Q: The target is lipopolysaccharide cholinephosphotransferase from Clostridium.

Target sequence: MSIKDELSALDDVDDHLCSRVKENNINTIATACSLKEAQGIMLNILKEVHKLSEKYGLTYFITDGTLLGAVRHKGFIPWDDDLDIAMPRNDYEIFKEVAKDELPKELFLQTVDTDPNYDLYNIPMKIRHNSSVLIEKGEEEKTYHNGIYIDIFPLDRVPDTRLKHGIQKGLSKLLINMKMDISFEDGINIKSITRSFLQLIGKLIPYRTVRKILYSTLKWSKRSKSPNFYYGVDLTWPNEFSEEEIFPLTLMEFEGEKFWGPKDFNSLLTRTYGDYMSLPKEEEREMHSTFIGLK

Starting minibinder: SASNELQFIMLDLLMDFFDPPLTDEDERRLEELERRFKAAKTDEERQAVVDDMYDFVESVADKGNISVLRRLLHKLRPK

Computed backbone of the complex, before any changes:
Amino acid sequence: MSIKDELSALDDVDDHLCSRVKENNINTIATACSLKEAQGIMLNILKEVHKLSEKYGLTYFITDGTLLGAVRHKGFIPWDDDLDIAMPRNDYEIFKEVAKDELPKELFLQTVDTDPNYDLYNIPMKIRHNSSVLIEKGEEEKTYHNGIYIDIFPLDRVPDTRLKHGIQKGLSKLLINMKMDISFEDGINIKSITRSFLQLIGKLIPYRTVRKILYSTLKWSKRSKSPNFYYGVDLTWPNEFSEEEIFPLTLMEFEGEKFWGPKDFNSLLTRTYGDYMSLPKEEEREMHSTFIGLK
Amino acid sequence: SASNELQFIMLDLLMDFFDPPLTDEDERRLEELERRFKAAKTDEERQAVVDDMYDFVESVADKGNISVLRRLLHKLRPK
Repeated sequence: MSIKDELSALDDVDDHLCSRVKENNINTIATACSLKEAQGIMLNILKEVHKLSEKYGLTYFITDGTLLGAVRHKGFIPWDDDLDIAMPRNDYEIFKEVAKDELPKELFLQTVDTDPNYDLYNIPMKIRHNSSVLIEKGEEEKTYHNGIYIDIFPLDRVPDTRLKHGIQKGLSKLLINMKMDISFEDGINIKSITRSFLQLIGKLIPYRTVRKILYSTLKWSKRSKSPNFYYGVDLTWPNEFSEEEIFPLTLMEFEGEKFWGPKDFNSLLTRTYGDYMSLPKEEEREMHSTFIGLK
Repeated sequence: SASNELQFIMLDLLMDFFDPPLTDEDERRLEELERRFKAAKTDEERQAVVDDMYDFVESVADKGNISVLRRLLHKLRPK
């Protein structure tokens, strides 16, 4: 039996094997790769997302550091180990369904529903590359799929009323406080008592249940006439985006390819990064990963 | 400038939203950052405070091992 046949058999046993990389020590299973090689894998994932989105008439756009890279570098920021896109809620949900069956076998759609140990509240969907490993600070002991990835954020309209908007935000804040692990601070105050109580309740309520409650408010976003959007009902993102800043989308050069981007990227990038055309000091150019490798 | 103000407000909102555990020293550092921002008179001074605020929020996220805040801060930090 060839090495190719053995690797193919592992692919057929699919998602359950991704956590074994962490259990078997990353240096034993994966060989360190360059950031440029990792960026190439991320670009290939984005090309598959673009292909599927065009096939089904779905809307996506590059955002955050990926958008900044497109504008300033015509590609990745040289020290960037992230790739971020967004999809309006309806397109996001359709993409999630079609991608389960149509992504190449080397790619894995990661959500709380496809990866039982996945627990990142503010990043509800990733696409992972199966034959790679990316370890992030503080995530060394996590057992979910840890391949090189891109992030896909849902975009929801802000609800029409301050009350509905406040309930969405309050539920998201409640969920985060229920699941964060903290130690006592110096002295006892109302803040630490409240947090301790929420964490006690959090031990009793499954993570998926709290997330499902938050997602029940999606009907408010779907019915909303607000010109403003934000990243999903998970709501850890502080910024809102106007419909006018995003649409109509424009094709933007990125790594010698064309991908969809927001119309008023200058407004969005200025809000997030300030003087974004200036490079940060060399000592501030950091990756968030501590190890990246290929299997 | 308006972008420096929006960045500082954004970081302040993250601190309010995540409500991370703070030592007494951390609380004093945060108050000093807020005071420095209010007192800043040039965009360079305001940017310096914004940079220090990013470092502060990151240090707090690291102390509490708040991975959600750490990841979000990484996506928001000037690149």

A: All structures and binding changes here are computed predictions, not measurements.

Q: What does the first trial, leucine in place of the binder's Pro20, do?

A: It is predicted to diminish binding sharply. Pro20 sits in a loop and only grazes the target's Lys191 and Arg195. The variant cannot be placed reliably on the target, so its contacts are unknown. Proline's rigid backbone may be shaping the loop.

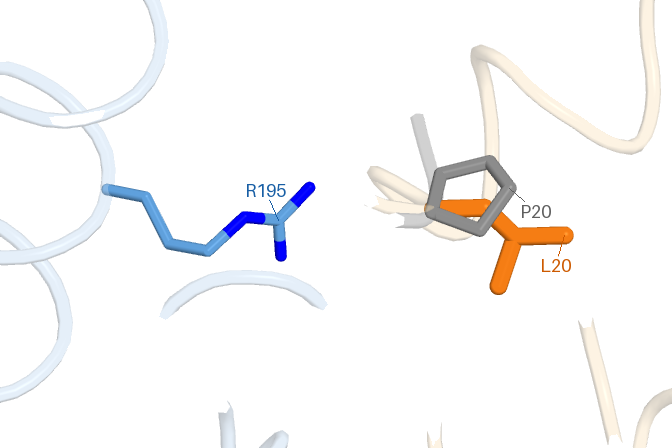
Leucine in place of Pro20, overlaid on the earlier pose near target Arg195, with the old side chain gray, the new one orange and target residues blue. Here and below, any dashes link polar atoms that lie close in one sampled model; the discussion ignores those that don't recur across predictions.

Q: And threonine in place of Val68?

A: Predicted binding stays about level. Both side chains rest against the target's Asn122 from the binder's fourth helix. They have similar branched shapes, and the added hydroxyl brings no evident benefit, so valine stays.

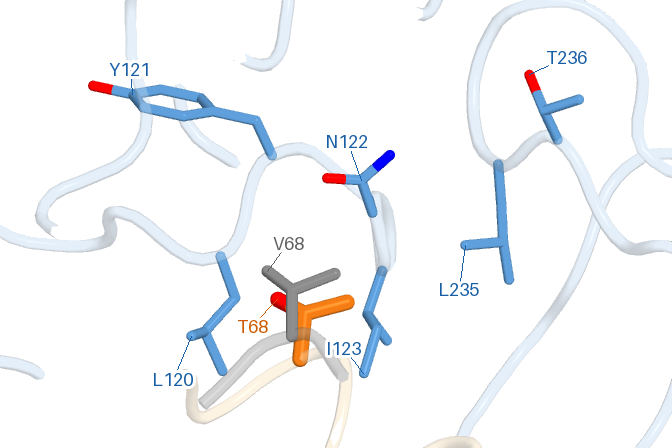
Threonine in place of Val68, near target Leu120, Asn122 and Ile123.

Q: What about valine in place of Pro20?

A: This is also predicted to diminish binding greatly, leaving no dependable pose. Two hydrophobic side chains of different sizes fail to replace a proline with only faint contacts, which suggests that its backbone constraint is what counts.

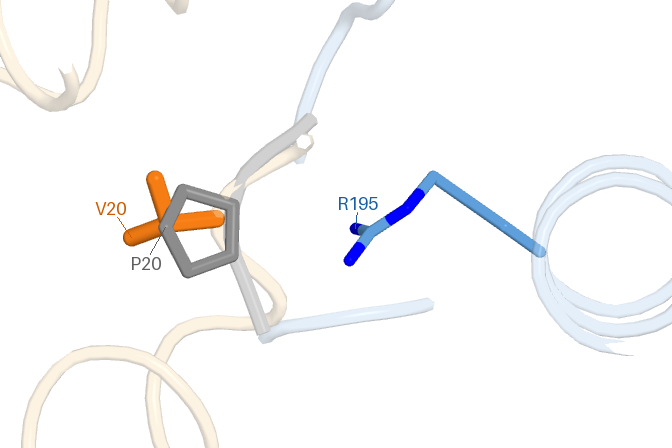
Valine in place of Pro20, overlaid on the earlier pose near target Arg195.

Q: How does phenylalanine in place of both Leu30 and Leu72 fare?

A: Binding is expected to be essentially unchanged, and neither substitution is kept. Position 30, in the second helix, has no lasting target contact either way. Leu72 lies against the target's Trp237, whereas Phe72 reaches Ile123, Phe153 and Leu235. The binder's Leu13 and Phe17 pick up Trp237, but packing is lost elsewhere, so the gains and losses may cancel.

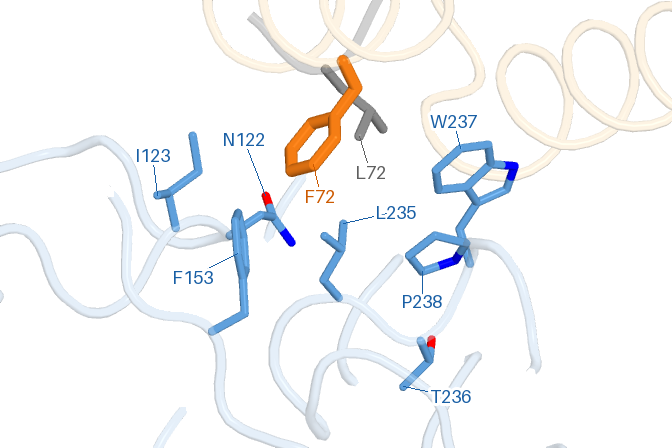
Phenylalanine in place of Leu72, near target Ile123, Phe153, Leu235 and Trp237.

Q: What happens with phenylalanine in place of Met10, serine in place of Asp24, lysine in place of Glu58 and glutamate in place of Lys79?

A: Together they are predicted to diminish binding severely, and no trustworthy pose emerges. Asp24 and Glu58 sit near the target's Asp186 and Glu286, so replacing them could ease repulsion. However, Met10 leans on the target's Pro238, and Lys79 on its Gly65 and Ile77. Disturbing either might outweigh that relief, though no single substitution can be blamed.

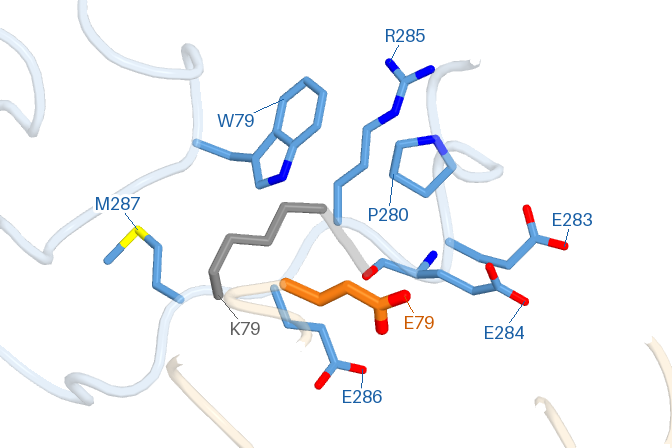
Glutamate in place of Lys79, overlaid on the earlier pose near target Trp79, Glu283, Glu284 and Glu286.

Q: And serine in place of Asp19, with isoleucine in place of Leu22?

A: Predicted binding is much diminished, with the binder's placement uncertain. In the loop after the first helix, Asp19 forms salt bridges with the target's Lys191 and Arg195, while Leu22 has no steady partner. Neutral serine cannot supply that attraction, although branched isoleucine could also alter the loop.

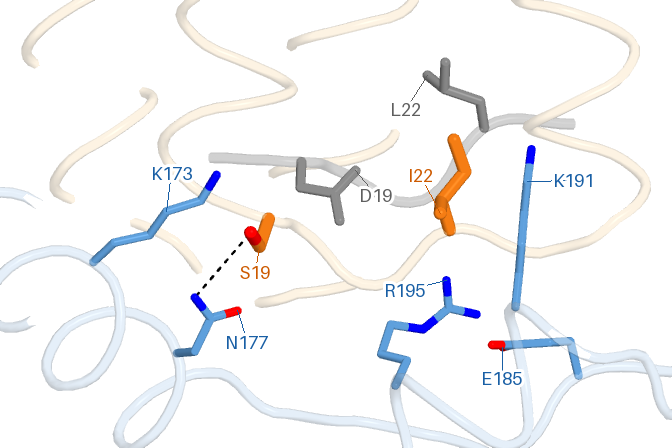
Serine in place of Asp19 and isoleucine in place of Leu22, with target Lys173, Lys191 and Arg195.

Q: What of histidine in place of Phe18, with phenylalanine in place of Leu72?

A: The pair is predicted to diminish binding heavily. In the running best, Phe18 touches the target's Ile176 from the first helix, and Leu72 touches its Trp237. Changing both hydrophobic contacts may unsettle the fit, but without a reliable pose the cause remains open.

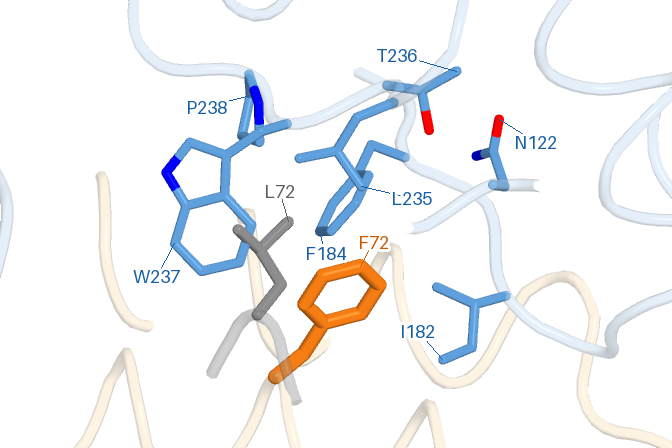
Phenylalanine in place of Leu72, with target Leu235, Trp237 and Pro238.

Q: What does tyrosine in place of Arg77 do?

A: It is expected to diminish binding steeply, and the variant has no settled placement. Arg77, in the binder's tail, only brushes the target's Tyr273, so the contacts do not explain this. Its positive charge may matter near an acidic part of the target.

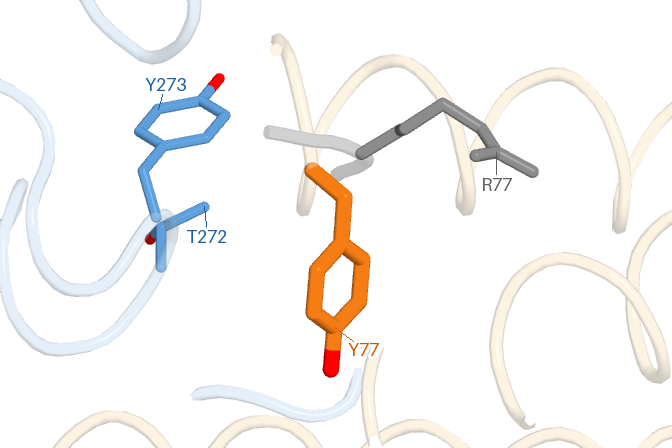
Tyrosine in place of Arg77, overlaid on the earlier pose near target Thr272 and Tyr273.

Q: How about arginine in place of Asp24 and serine in place of Val68?

A: Modelled binding diminishes greatly, with no credible pose. Arginine could in principle attract the target's Asp186, which Asp24 should repel, but serine offers less surface than valine or threonine to the target's Asn122. This trial cannot separate their effects.

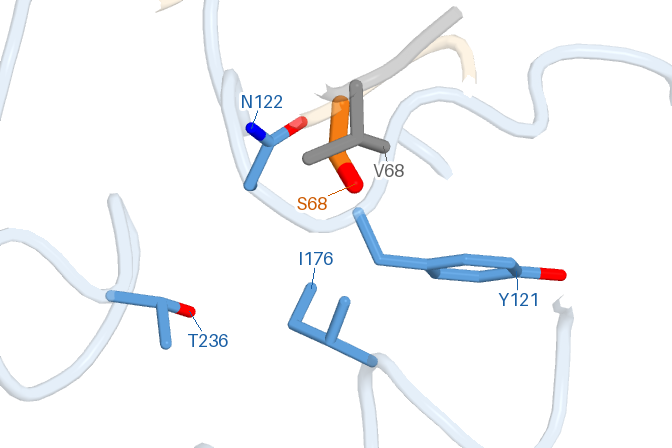
Serine in place of Val68, with target Tyr121, Asn122, Ile176 and Thr236.

Q: And methionine in place of Lys75?

A: That alone is predicted to diminish binding drastically. From the fourth helix, Lys75 forms salt bridges with the target's Asp82, Asp84 and Asp151 and lies along Phe153 and Trp237. The variant's contacts are uncertain, but methionine keeps a long nonpolar chain and drops the charge, so this acidic pocket probably needs a cation.

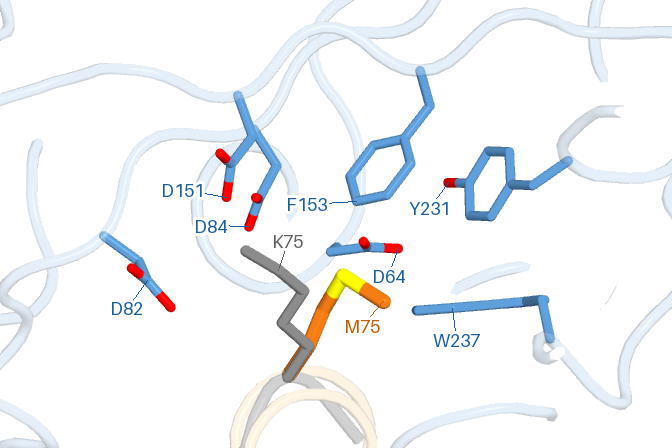
Methionine in place of Lys75, overlaid on the earlier pose near target Asp82, Asp84, Asp151, Phe153 and Trp237.

Q: What follows from isoleucine in place of Phe17, threonine in place of Leu22, glutamate in place of Arg71 and lysine in place of Arg77?

A: The combination is predicted to diminish binding strongly, and it yields no clear pose. Phe17 rests on the target's Ser172, Lys173 and Thr236, and Arg71 pairs with its Glu136 and Glu139, while the other two contribute little contact. Glutamate facing those acids is a plausible cause, but so is losing the aromatic ring.

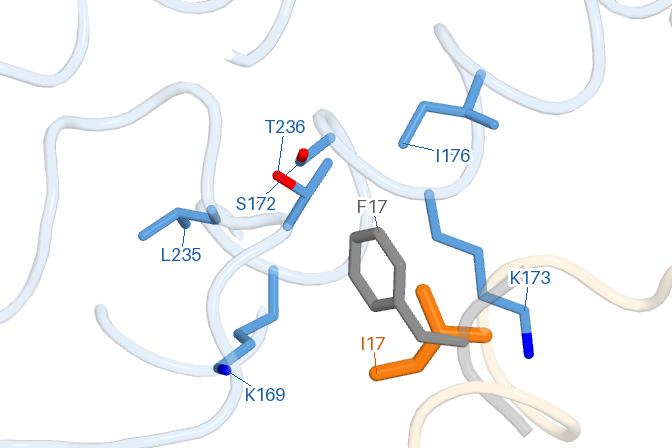
Isoleucine in place of Phe17, overlaid on the earlier pose near target Ser172, Lys173 and Thr236.

Q: What about tyrosine in place of Leu6?

A: It is predicted to boost binding, and this variant replaces the starting design as the running best. Leu6, in the first helix, hardly reaches the target's Arg271. Tyr6 packs against Arg271 and Thr272 and hydrogen-bonds to Asn239, so a longer, aromatic side chain with a polar tip seems to suit this patch. The binder's Ser3 also gains a hydrogen bond to the backbone of target Gly274, though some packing elsewhere is lost.

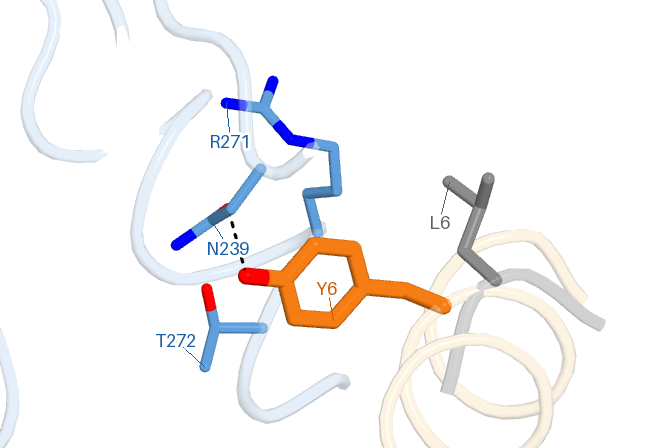
Tyrosine in place of Leu6, near target Asn239, Arg271 and Thr272.

Q: And valine in place of Arg71, with phenylalanine in place of Leu76?

A: Against the new running best, these are predicted to diminish binding sharply, leaving the pose unresolved. Valine cannot reproduce Arg71's salt bridges to the target's Glu136 and Glu139, or its hydrogen bond to Tyr149. Phenylalanine might also crowd the spot where Leu76 meets the target's Trp237. Either could be responsible.

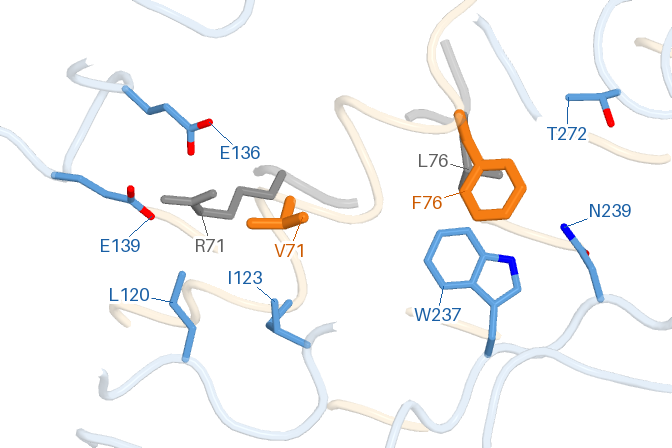
Valine in place of Arg71 and phenylalanine in place of Leu76, with target Glu136, Glu139 and Trp237.

Q: How do tyrosine in place of both Leu22 and Asn65, phenylalanine in place of Ile66 and alanine in place of Lys79 fare?

A: Greatly diminished binding is the prediction, with no firm placement. All lie in binder loops. Leu22 and Asn65 only skim the target, but Ile66 sits against its Ile182, and Lys79 against its Gly65 and Ile77. The added bulk or the shortened side chain at 79 may be to blame.

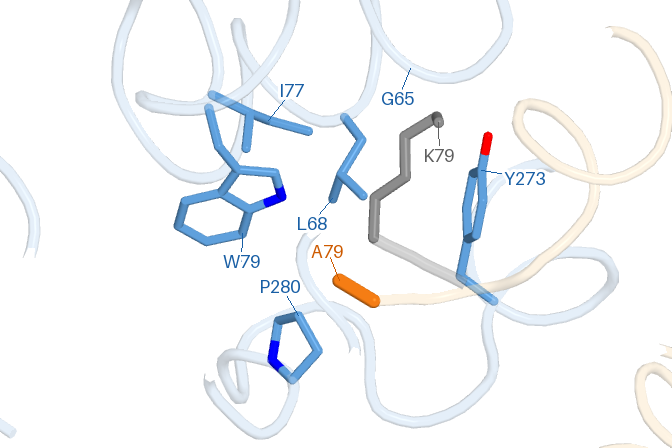
Alanine in place of Lys79, overlaid on the earlier pose near target Gly65, Ile77 and Trp79.

Q: What does phenylalanine in place of both Pro21 and Leu72 do?

A: The pair is predicted to boost binding, and both join Tyr6 in the running best. Pro21 touches the target's Phe184, whereas Phe21 spreads across Asn177, Met180, Ile182 and Arg195. Leu72 by now only grazes the target's Leu235, whereas Phe72 meets Trp237 and Pro238. The binder's Asp19 also trades a salt bridge with target Lys191 for one with Lys173. Both rings plausibly cover more nonpolar surface. Earlier trials with Phe72 show no gain, which hints at Phe21, but neither is tested alone.

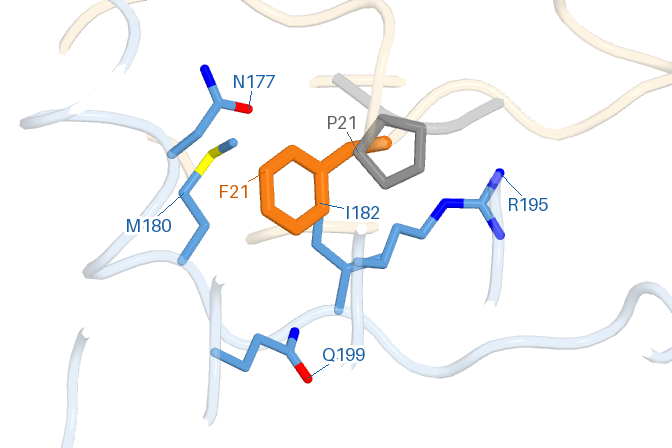
Phenylalanine in place of Pro21, with the old binder overlaid on the new pose near target Asn177, Met180, Ile182 and Arg195.

Q: What about glutamate in place of Ala2, histidine in place of Phe18, phenylalanine in place of Leu69 and alanine in place of Pro78?

A: A boost in binding is predicted, and all four are carried forward. His18 keeps Phe18's contact with the target's Met180 and adds packing and a hydrogen bond with Thr236. Binder positions 2 and 78 only brush the target before and after, and 69 has no stable contact. His18 shows the clearest local gain but is not isolated. Its poor earlier showing with Phe72 suggests that the surrounding sequence matters.

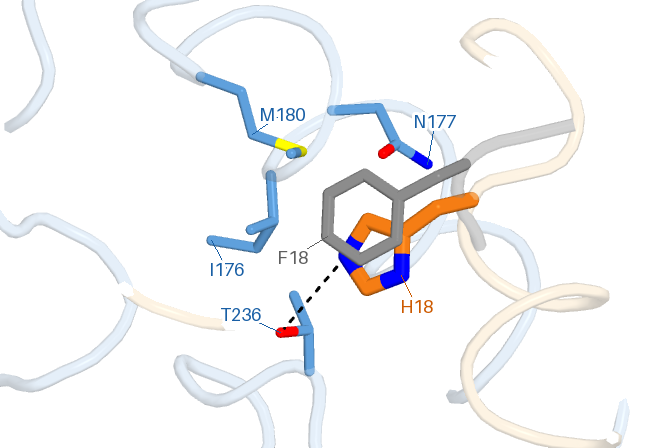
Histidine in place of Phe18, near target Ile176, Asn177, Met180 and Thr236.

Q: Which design is best overall?

A: This latest one, predicted to bind far better than the start. It carries Glu2, Tyr6, His18, Phe21, Phe69, Phe72 and Ala78.

Final sequence: SESNEYQFIMLDLLMDFHDPFLTDEDERRLEELERRFKAAKTDEERQAVVDDMYDFVESVADKGNISVFRRFLHKLRAK

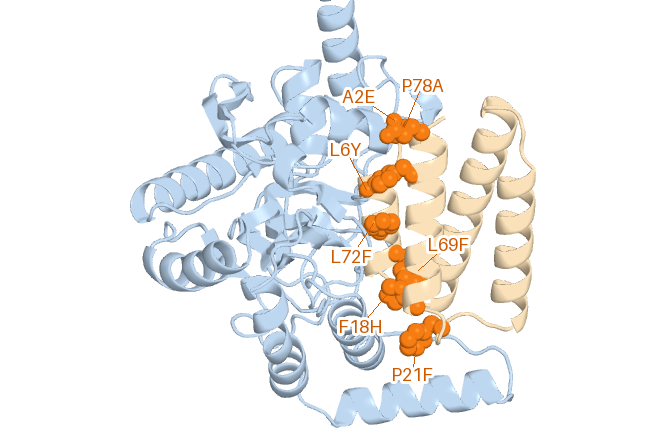
The whole final complex, with the target pale blue, the binder pale orange and side chains that differ from the start as orange spheres.

Q: What does this target want from a binder?

A: The predictions favor long, positive side chains on the fourth helix, facing the target's acidic pocket. In the final design, Lys75 pairs with target Asp84, and Arg71 with Asp82 and Asp151. They also favor aromatic rings: Tyr6 by the target's Asn239 and Arg271, the only gain traced to one substitution, then Phe21 on its Met180 and Ile182, and Phe72 on its Trp237 and Pro238. Binder Phe17, acidic Asp19 and Lys79 provide further contacts, position 68 accepts valine or threonine, and histidine at 18 depends on context.

They disfavor removing Lys75's charge, putting leucine or valine at 20, or putting tyrosine at 77, so a residue with little contact is not necessarily free to change. Replacing Arg71 or Lys79 also looks risky, though that evidence comes only from combined substitutions.